Student: The target is an Imm1 family immunity protein from Streptomycetaceae.

Target sequence: MAAYYRNEHGESPVALRSPADVDNLIDELLGDRSENVAVLHSLERPLMPAGVPDHELMVGADGGLRGGVLAFMDDGNFVSLGPGGGRGEVIYSIMGNVAEFPERSEIPIMLVRQAVKQFLSSAGKRPACIEWQVPEIW

Starting nanobody sequence: EVQLVESGGGVVQPGRSLRLSCAASGFTFRIYYDHWVRQAPGKGLEWIGNIFEEPLIFYNPSLKSLVTISRDDSTNTLYLQMNSLRAEDTAIYYCARSRSVMLNPDYWGKGTLVTVSS

Tutor: All the structures and binding changes we discuss are computed predictions, not measurements.

Student: Numbering each chain sequentially, the first trial changes the binder's Arg30 to Leu and Arg99 to Met. What happens?

Tutor: Arg30 in CDR1 rests on the target's Asn97. Arg99 in CDR3 touches target Asn77 and Trp138, hydrogen bonding to the latter's backbone. The variant ranks worse, so the start remains the incumbent, our best design so far. No reliable pose emerges, though methionine's side chain could not donate that hydrogen bond.

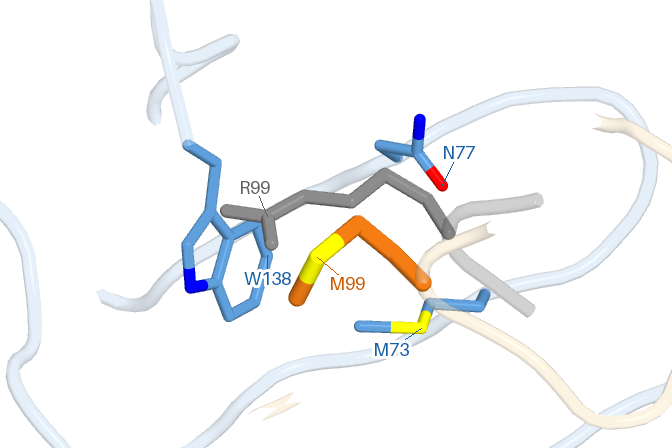
Arg99 to Met near target Met73, Asn77 and Trp138, with the old side chain gray, the new one orange and target residues blue. Dashes in these pictures mark polar contacts in a single prediction; the text goes by what most predictions agree on, which may be fewer bonds.

Student: What about Phe52 to Leu, in CDR2?

Tutor: Phe52 lies against the target's Met58 and Ile94. Predicted affinity increases, and this becomes the incumbent. Leu52 keeps only the Met58 contact. A smaller hydrophobic side chain may fit more comfortably, but the contacts alone don't explain the gain.

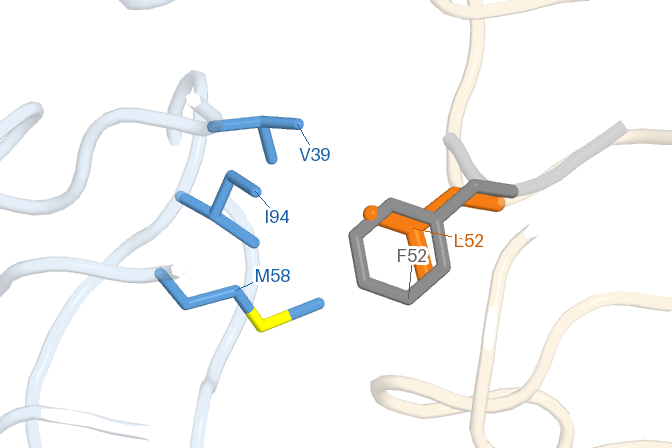
Phe52 to Leu beside target Val39, Met58 and Ile94.

Student: And Val101 to Asn with Met102 to Asn, in CDR3?

Tutor: Val101 meets target Pro53 and Glu56, while Met102 meets Met48, Asp54 and Asp74. This pair ranks far lower and cannot be placed with confidence. Burying polar amides where nonpolar side chains sat may be costly.

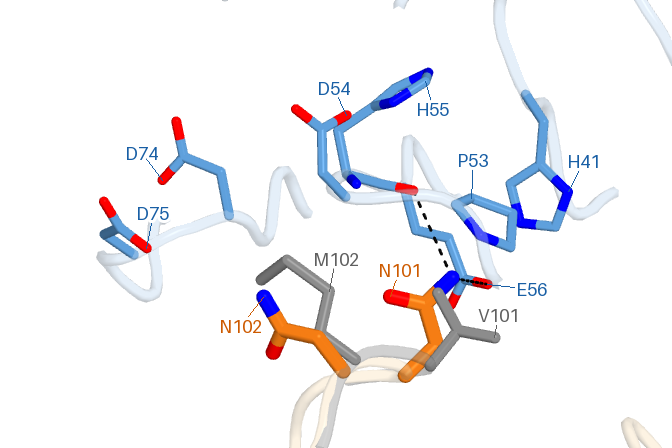
Val101 to Asn and Met102 to Asn, with target Pro53, Asp54, Glu56 and Asp74.

Student: How do Leu56 to Val and Met102 to Ile fare?

Tutor: Leu56 in CDR2 touches the target's Tyr4 and Val39, and Met102 again reaches Met48, Asp54 and Asp74. Predicted affinity is much lower, with no dependable pose. Both replacements are hydrophobic but branch close to the backbone, so reach or shape probably matters at one or both sites.

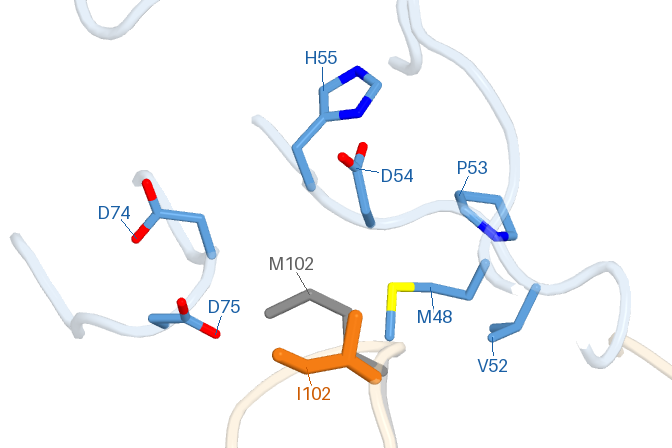
Met102 to Ile among target Met48, Asp54 and Asp74.

Student: What comes of Ile31 to Phe and Pro55 to Ser?

Tutor: Ile31 in CDR1 contacts target Ala99, and Pro55 in CDR2 contacts Asn7, Gly10 and Met95. The variant ranks far better, and both mutations carry forward. Phe31 spreads across the target's Met58, Ile94, Ala99, Phe101 and Trp138, while Ser55 hydrogen bonds to Asn7. Binder Leu56 gains Met95, although Leu52 loses Met58 and Arg99 loses its bond to Trp138. An aromatic ring filling a hydrophobic patch is a plausible explanation, but this trial cannot divide the credit.

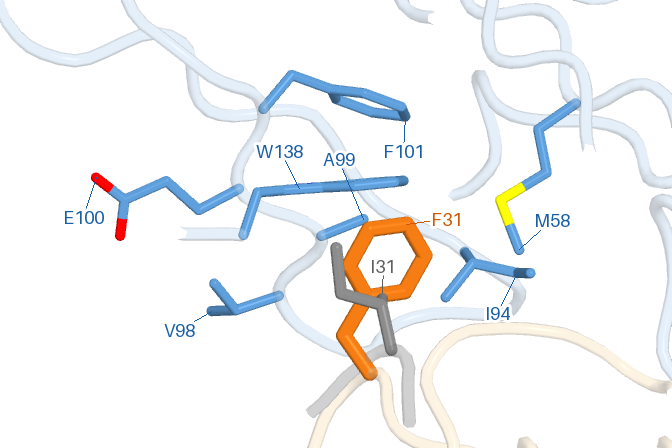
Ile31 to Phe with target Met58, Ile94, Ala99, Phe101 and Trp138.

Student: Suppose we then change Ser55 to Thr?

Tutor: Ser55 both touches and hydrogen bonds to the target's Asn7, in a helix. Predicted affinity decreases sharply. Thr55 still touches Asn7 but lacks the bond, the binder shifts, and its Leu56 loses target Met95. The extra methyl group may keep the hydroxyl from lining up.

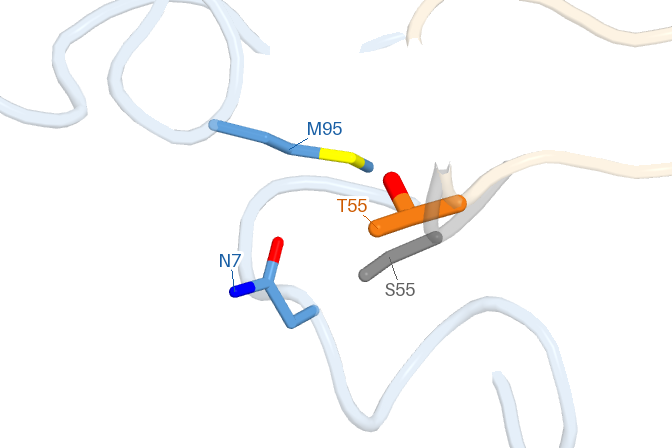
Ser55 to Thr beside target Asn7 and Met95.

Student: And Phe31 to Met together with Ser55 to Thr?

Tutor: Phe31 covers the target's hydrophobic patch, and Ser55 bonds to its Asn7. This ranks far below the incumbent. Met31 retains Ala99, Phe101 and Trp138 but misses Met58 and Ile94, while Thr55 only grazes the target. Reduced coverage may hurt, although the threonine alone already produces a large drop.

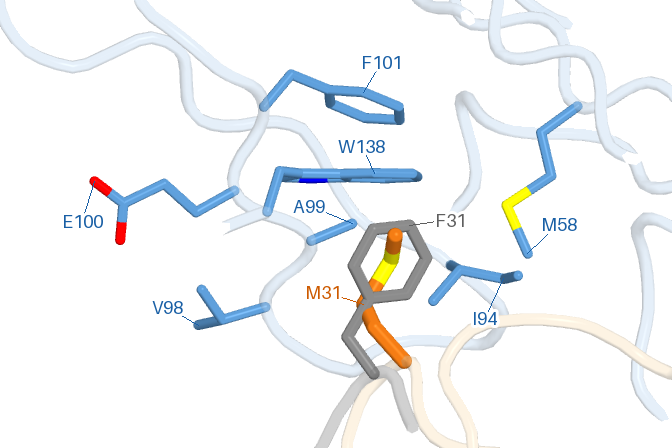
Phe31 to Met with target Met58, Ile94, Ala99, Phe101 and Trp138.

Student: What does Glu53 to Met do in CDR2?

Tutor: Glu53 lies against target Met95 and Asn97 and hydrogen bonds to Asn97. The mutation ranks much worse. Met53 touches Ile94 and Asn97 without that bond. Elsewhere, binder Leu56 loses Met95, while Phe58 gains Pro53 and Arg99 regains its bond to Trp138. Those gains apparently cannot replace the carboxylate's pairing with the asparagine amide.

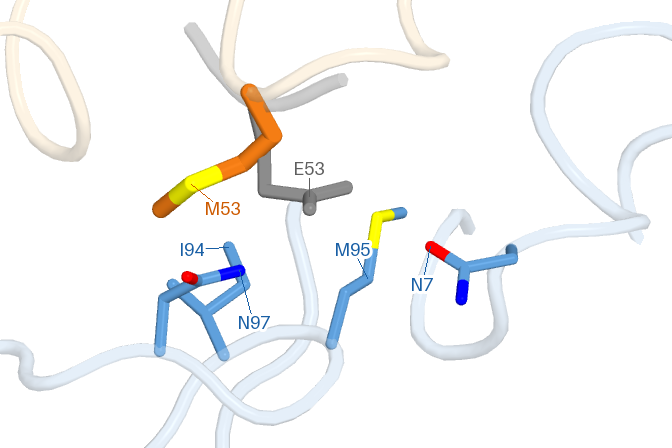
Glu53 to Met near target Ile94, Met95 and Asn97.

Student: How about Phe31 to Ser and Leu56 to Pro?

Tutor: Phe31 occupies the hydrophobic patch, and Leu56 touches the target's Tyr4, Val39 and Met95. Predicted affinity is far lower, and the pose is uncertain. Serine is presumably too small and polar for the patch, while proline could distort CDR2.

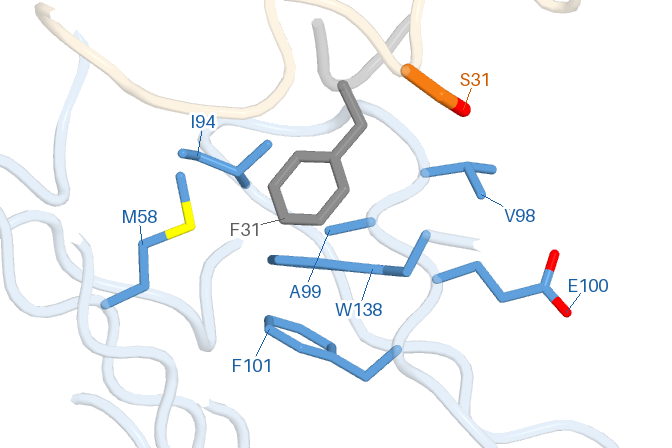
Phe31 to Ser, overlaid on the incumbent's pose, with target Met58, Ile94, Phe101 and Trp138.

Student: What happens with Arg30 to His and Tyr33 to His, both in CDR1?

Tutor: In the incumbent, Arg30 only brushes target Val98, while Tyr33 touches and hydrogen bonds to Glu56. The variant ranks higher and takes over as incumbent. His30 rests on Asn97, and His33 preserves both interactions with Glu56. Binder Leu52 gains target Ile94, and the framework's Trp47 gains Pro53 plus a backbone-to-backbone hydrogen bond with Ala50. The shorter side chains may let the binder settle more snugly, though neither is tested alone.

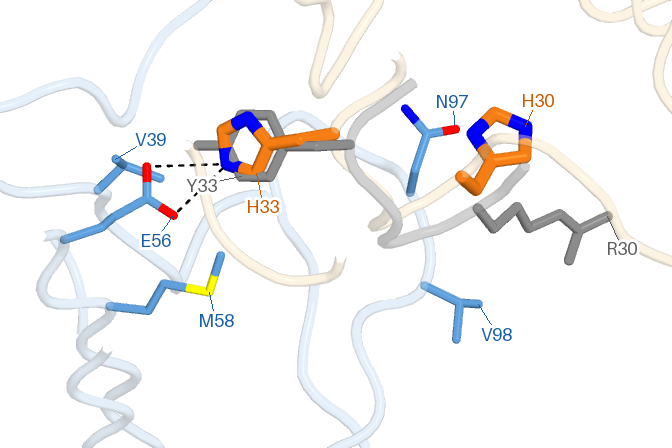
Arg30 to His and Tyr33 to His, with target Glu56, Asn97 and Val98.

Student: And Phe58 to Met with Ser100 to Phe?

Tutor: Phe58 in CDR2 sits against the target's Tyr4 and His41, and Ser100 in CDR3 against Met73. Predicted affinity decreases greatly. Without a trustworthy pose, we can only suspect lost aromatic packing at 58, crowding at 100, or both.

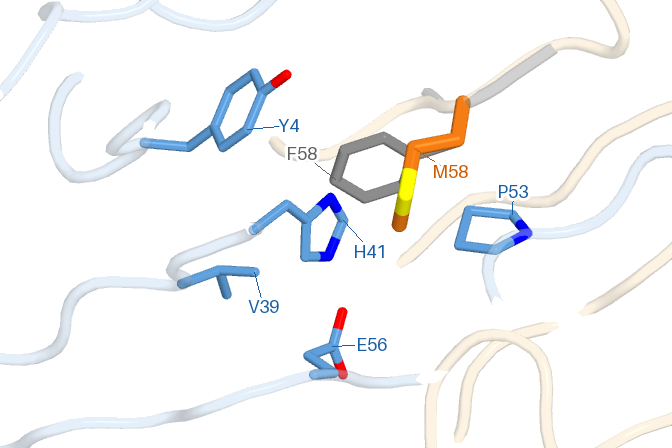
Phe58 to Met, overlaid on the incumbent's pose, with target Tyr4, His41 and Pro53.

Student: Where do Tyr32 to His and Glu53 to Phe land?

Tutor: Tyr32 in CDR1 hardly reaches target Trp138. Glu53 contacts Ile94, Met95 and Asn97, with its hydrogen bond to Asn97. The pair ranks far worse. His32 stays peripheral, and Phe53 keeps the same neighbors but cannot make the bond. Binder Trp47 also loses its Ala50 bond and its contacts with Gly51 and Pro53. Together with Glu53 to Met, this suggests that packing alone is insufficient at 53.

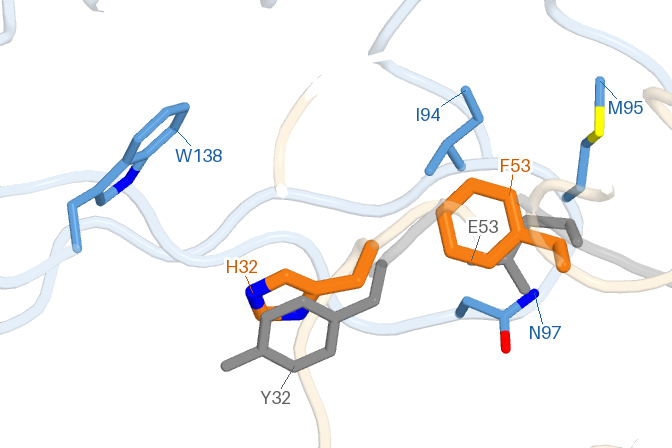
Tyr32 to His and Glu53 to Phe, with target Ile94, Met95, Asn97 and Trp138.

Student: What about Ser100 to Glu and Leu103 to Ile, in CDR3?

Tutor: Ser100 touches the target's Met73, and Leu103 its Val52. Predicted affinity is much lower. Glu100 just skims Glu56 and Met73, Ile103 finds no lasting contact, and the binder moves, loosening Trp47's hold on the target loop around Ala50. Repulsion from Glu56 is plausible, but altered branching at 103 could also contribute.

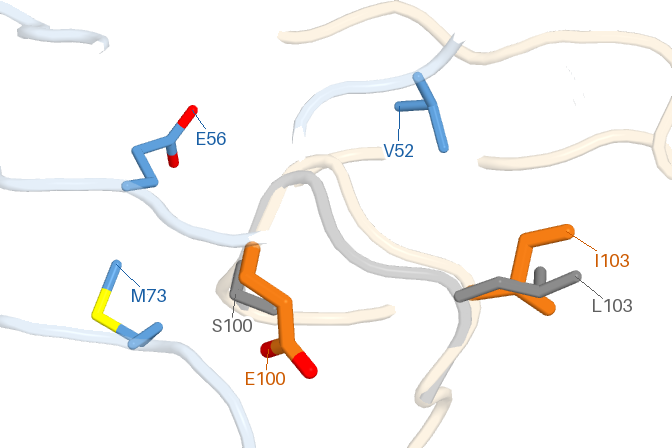
Ser100 to Glu and Leu103 to Ile beside target Val52, Glu56 and Met73.

Student: How do Leu52 to Met and Met102 to Lys compare with the incumbent?

Tutor: Leu52 touches target Ile94, and Met102 lies along Asp54, His55 and Asp74. The variant ranks lower. Met52 adds Met58, while Lys102 gives up His55 and forms a salt bridge with target Asp75. Other contacts come and go, with binder Trp47's bond to Ala50 among the losses. They offer no clear explanation, though a salt bridge may not repay the cost of stripping water from its charges.

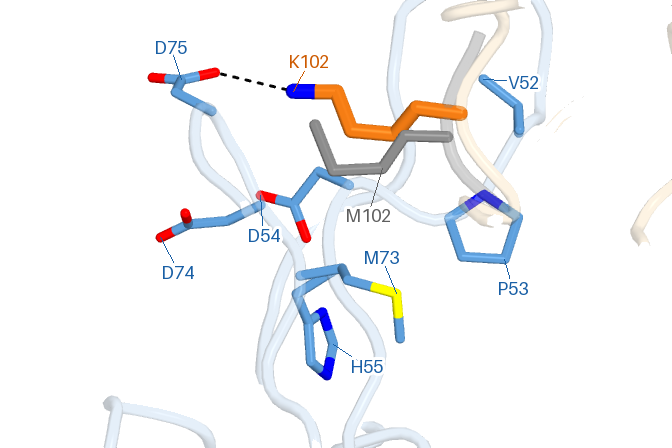
Met102 to Lys among target Asp54, His55, Asp74 and Asp75.

Student: And Ser100 to Asp with Leu103 to Gln?

Tutor: The original residues meet the target's Met73 and Val52, respectively. This trial ranks far lower and yields no reliable pose. An acid near target Glu56 and an amide against nonpolar Val52 could each be unfavorable.

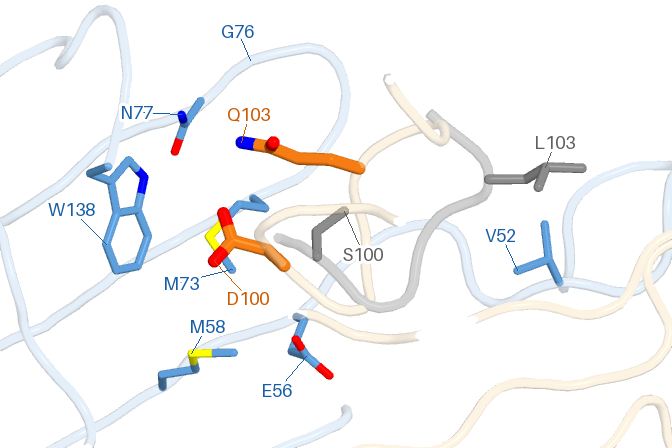
Ser100 to Asp and Leu103 to Gln, overlaid on the incumbent's pose, with target Val52, Glu56 and Met73.

Student: What follows from Ser100 to Lys and Met102 to Ile?

Tutor: Ser100 again starts on target Met73, and Met102 on Asp54, His55 and Asp74. There is a large decrease in predicted affinity. Lys100 keeps Met73 and hydrogen bonds to the backbone of target Asp75, but Ile102 retains only Asp54. Binder His33 loses its packing against Glu56, and framework Trp47 and Asn60 lose their bonds to Ala50. Bulk at 100 or shorter reach at 102 may disturb the wider fit.

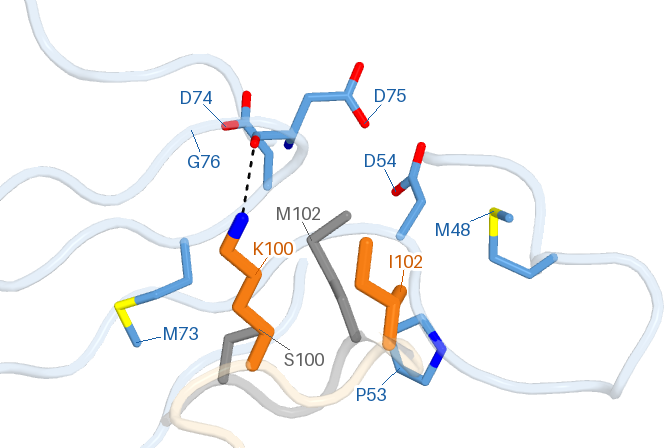
Ser100 to Lys and Met102 to Ile, with target Asp54, Met73, Asp74 and Asp75.

Student: What about Phe58 to Tyr and Met102 to Arg?

Tutor: Phe58 contacts the target's Tyr4 and His41, and Met102 its Asp54, His55 and Asp74. The combination ranks worse. In a shifted pose, Tyr58 lies on target Gly51, Val52 and Pro53, while Arg102 scarcely reaches Met48 and Asp75. Binder Arg99 gains Asn77, but His33 and Trp47 lose contacts. Either larger side chain may be hard to accommodate, even with acidic residues near the arginine.

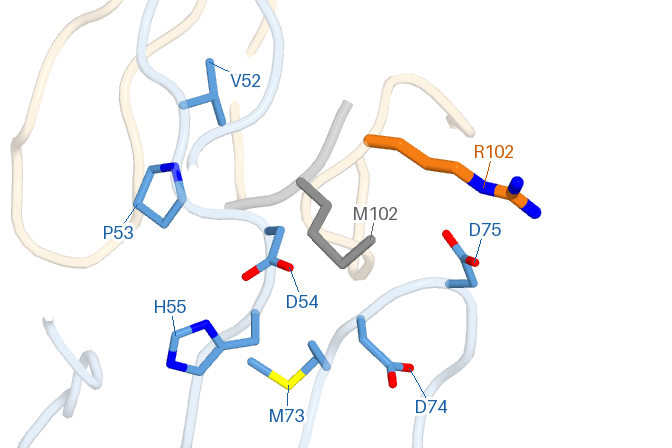
Met102 to Arg near target Asp54, His55, Asp74 and Asp75.

Student: Which design ranks highest overall?

Tutor: The one carrying Arg30 to His, Ile31 to Phe, Tyr33 to His, Phe52 to Leu and Pro55 to Ser. It ranks far better than the start, and its interface is predicted with confidence.

Its sequence is: EVQLVESGGGVVQPGRSLRLSCAASGFTFHFYHDHWVRQAPGKGLEWIGNILEESLIFYNPSLKSLVTISRDDSTNTLYLQMNSLRAEDTAIYYCARSRSVMLNPDYWGKGTLVTVSS

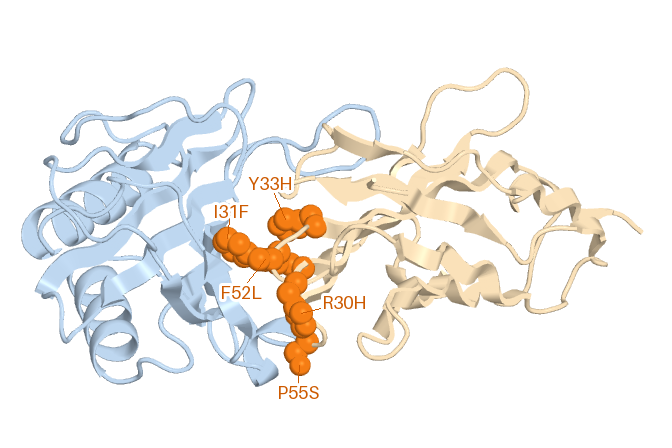
The whole final complex, with the target pale blue, the binder pale orange and side chains that differ from the start as orange spheres.

Student: So what does this target want from a binder?

Tutor: The predictions favor an aromatic ring at binder position 31, covering the target's Met58, Ile94, Ala99, Phe101 and Trp138, with leucine rather than phenylalanine nearby at 52. They also favor well-placed hydrogen bonding groups: Glu53 for target Asn97, a small Ser55 for Asn7, and His33 for Glu56, accompanied by His30.

The binder's Leu56 and Phe58 supply hydrophobic packing around target Tyr4, while framework Trp47 and Asn60 hold the loop at Ala50. In CDR3, the preferred pattern is Arg99 against target Trp138, a small Ser100, and nonpolar Val101, Met102 and Leu103, although that evidence comes entirely from paired mutations.

On these predictions, avoid threonine at 55, hydrophobic replacements at 53, bulk or charge at 100, and branched or polar replacements for Met102, even positive ones that seem to suit its acidic surroundings.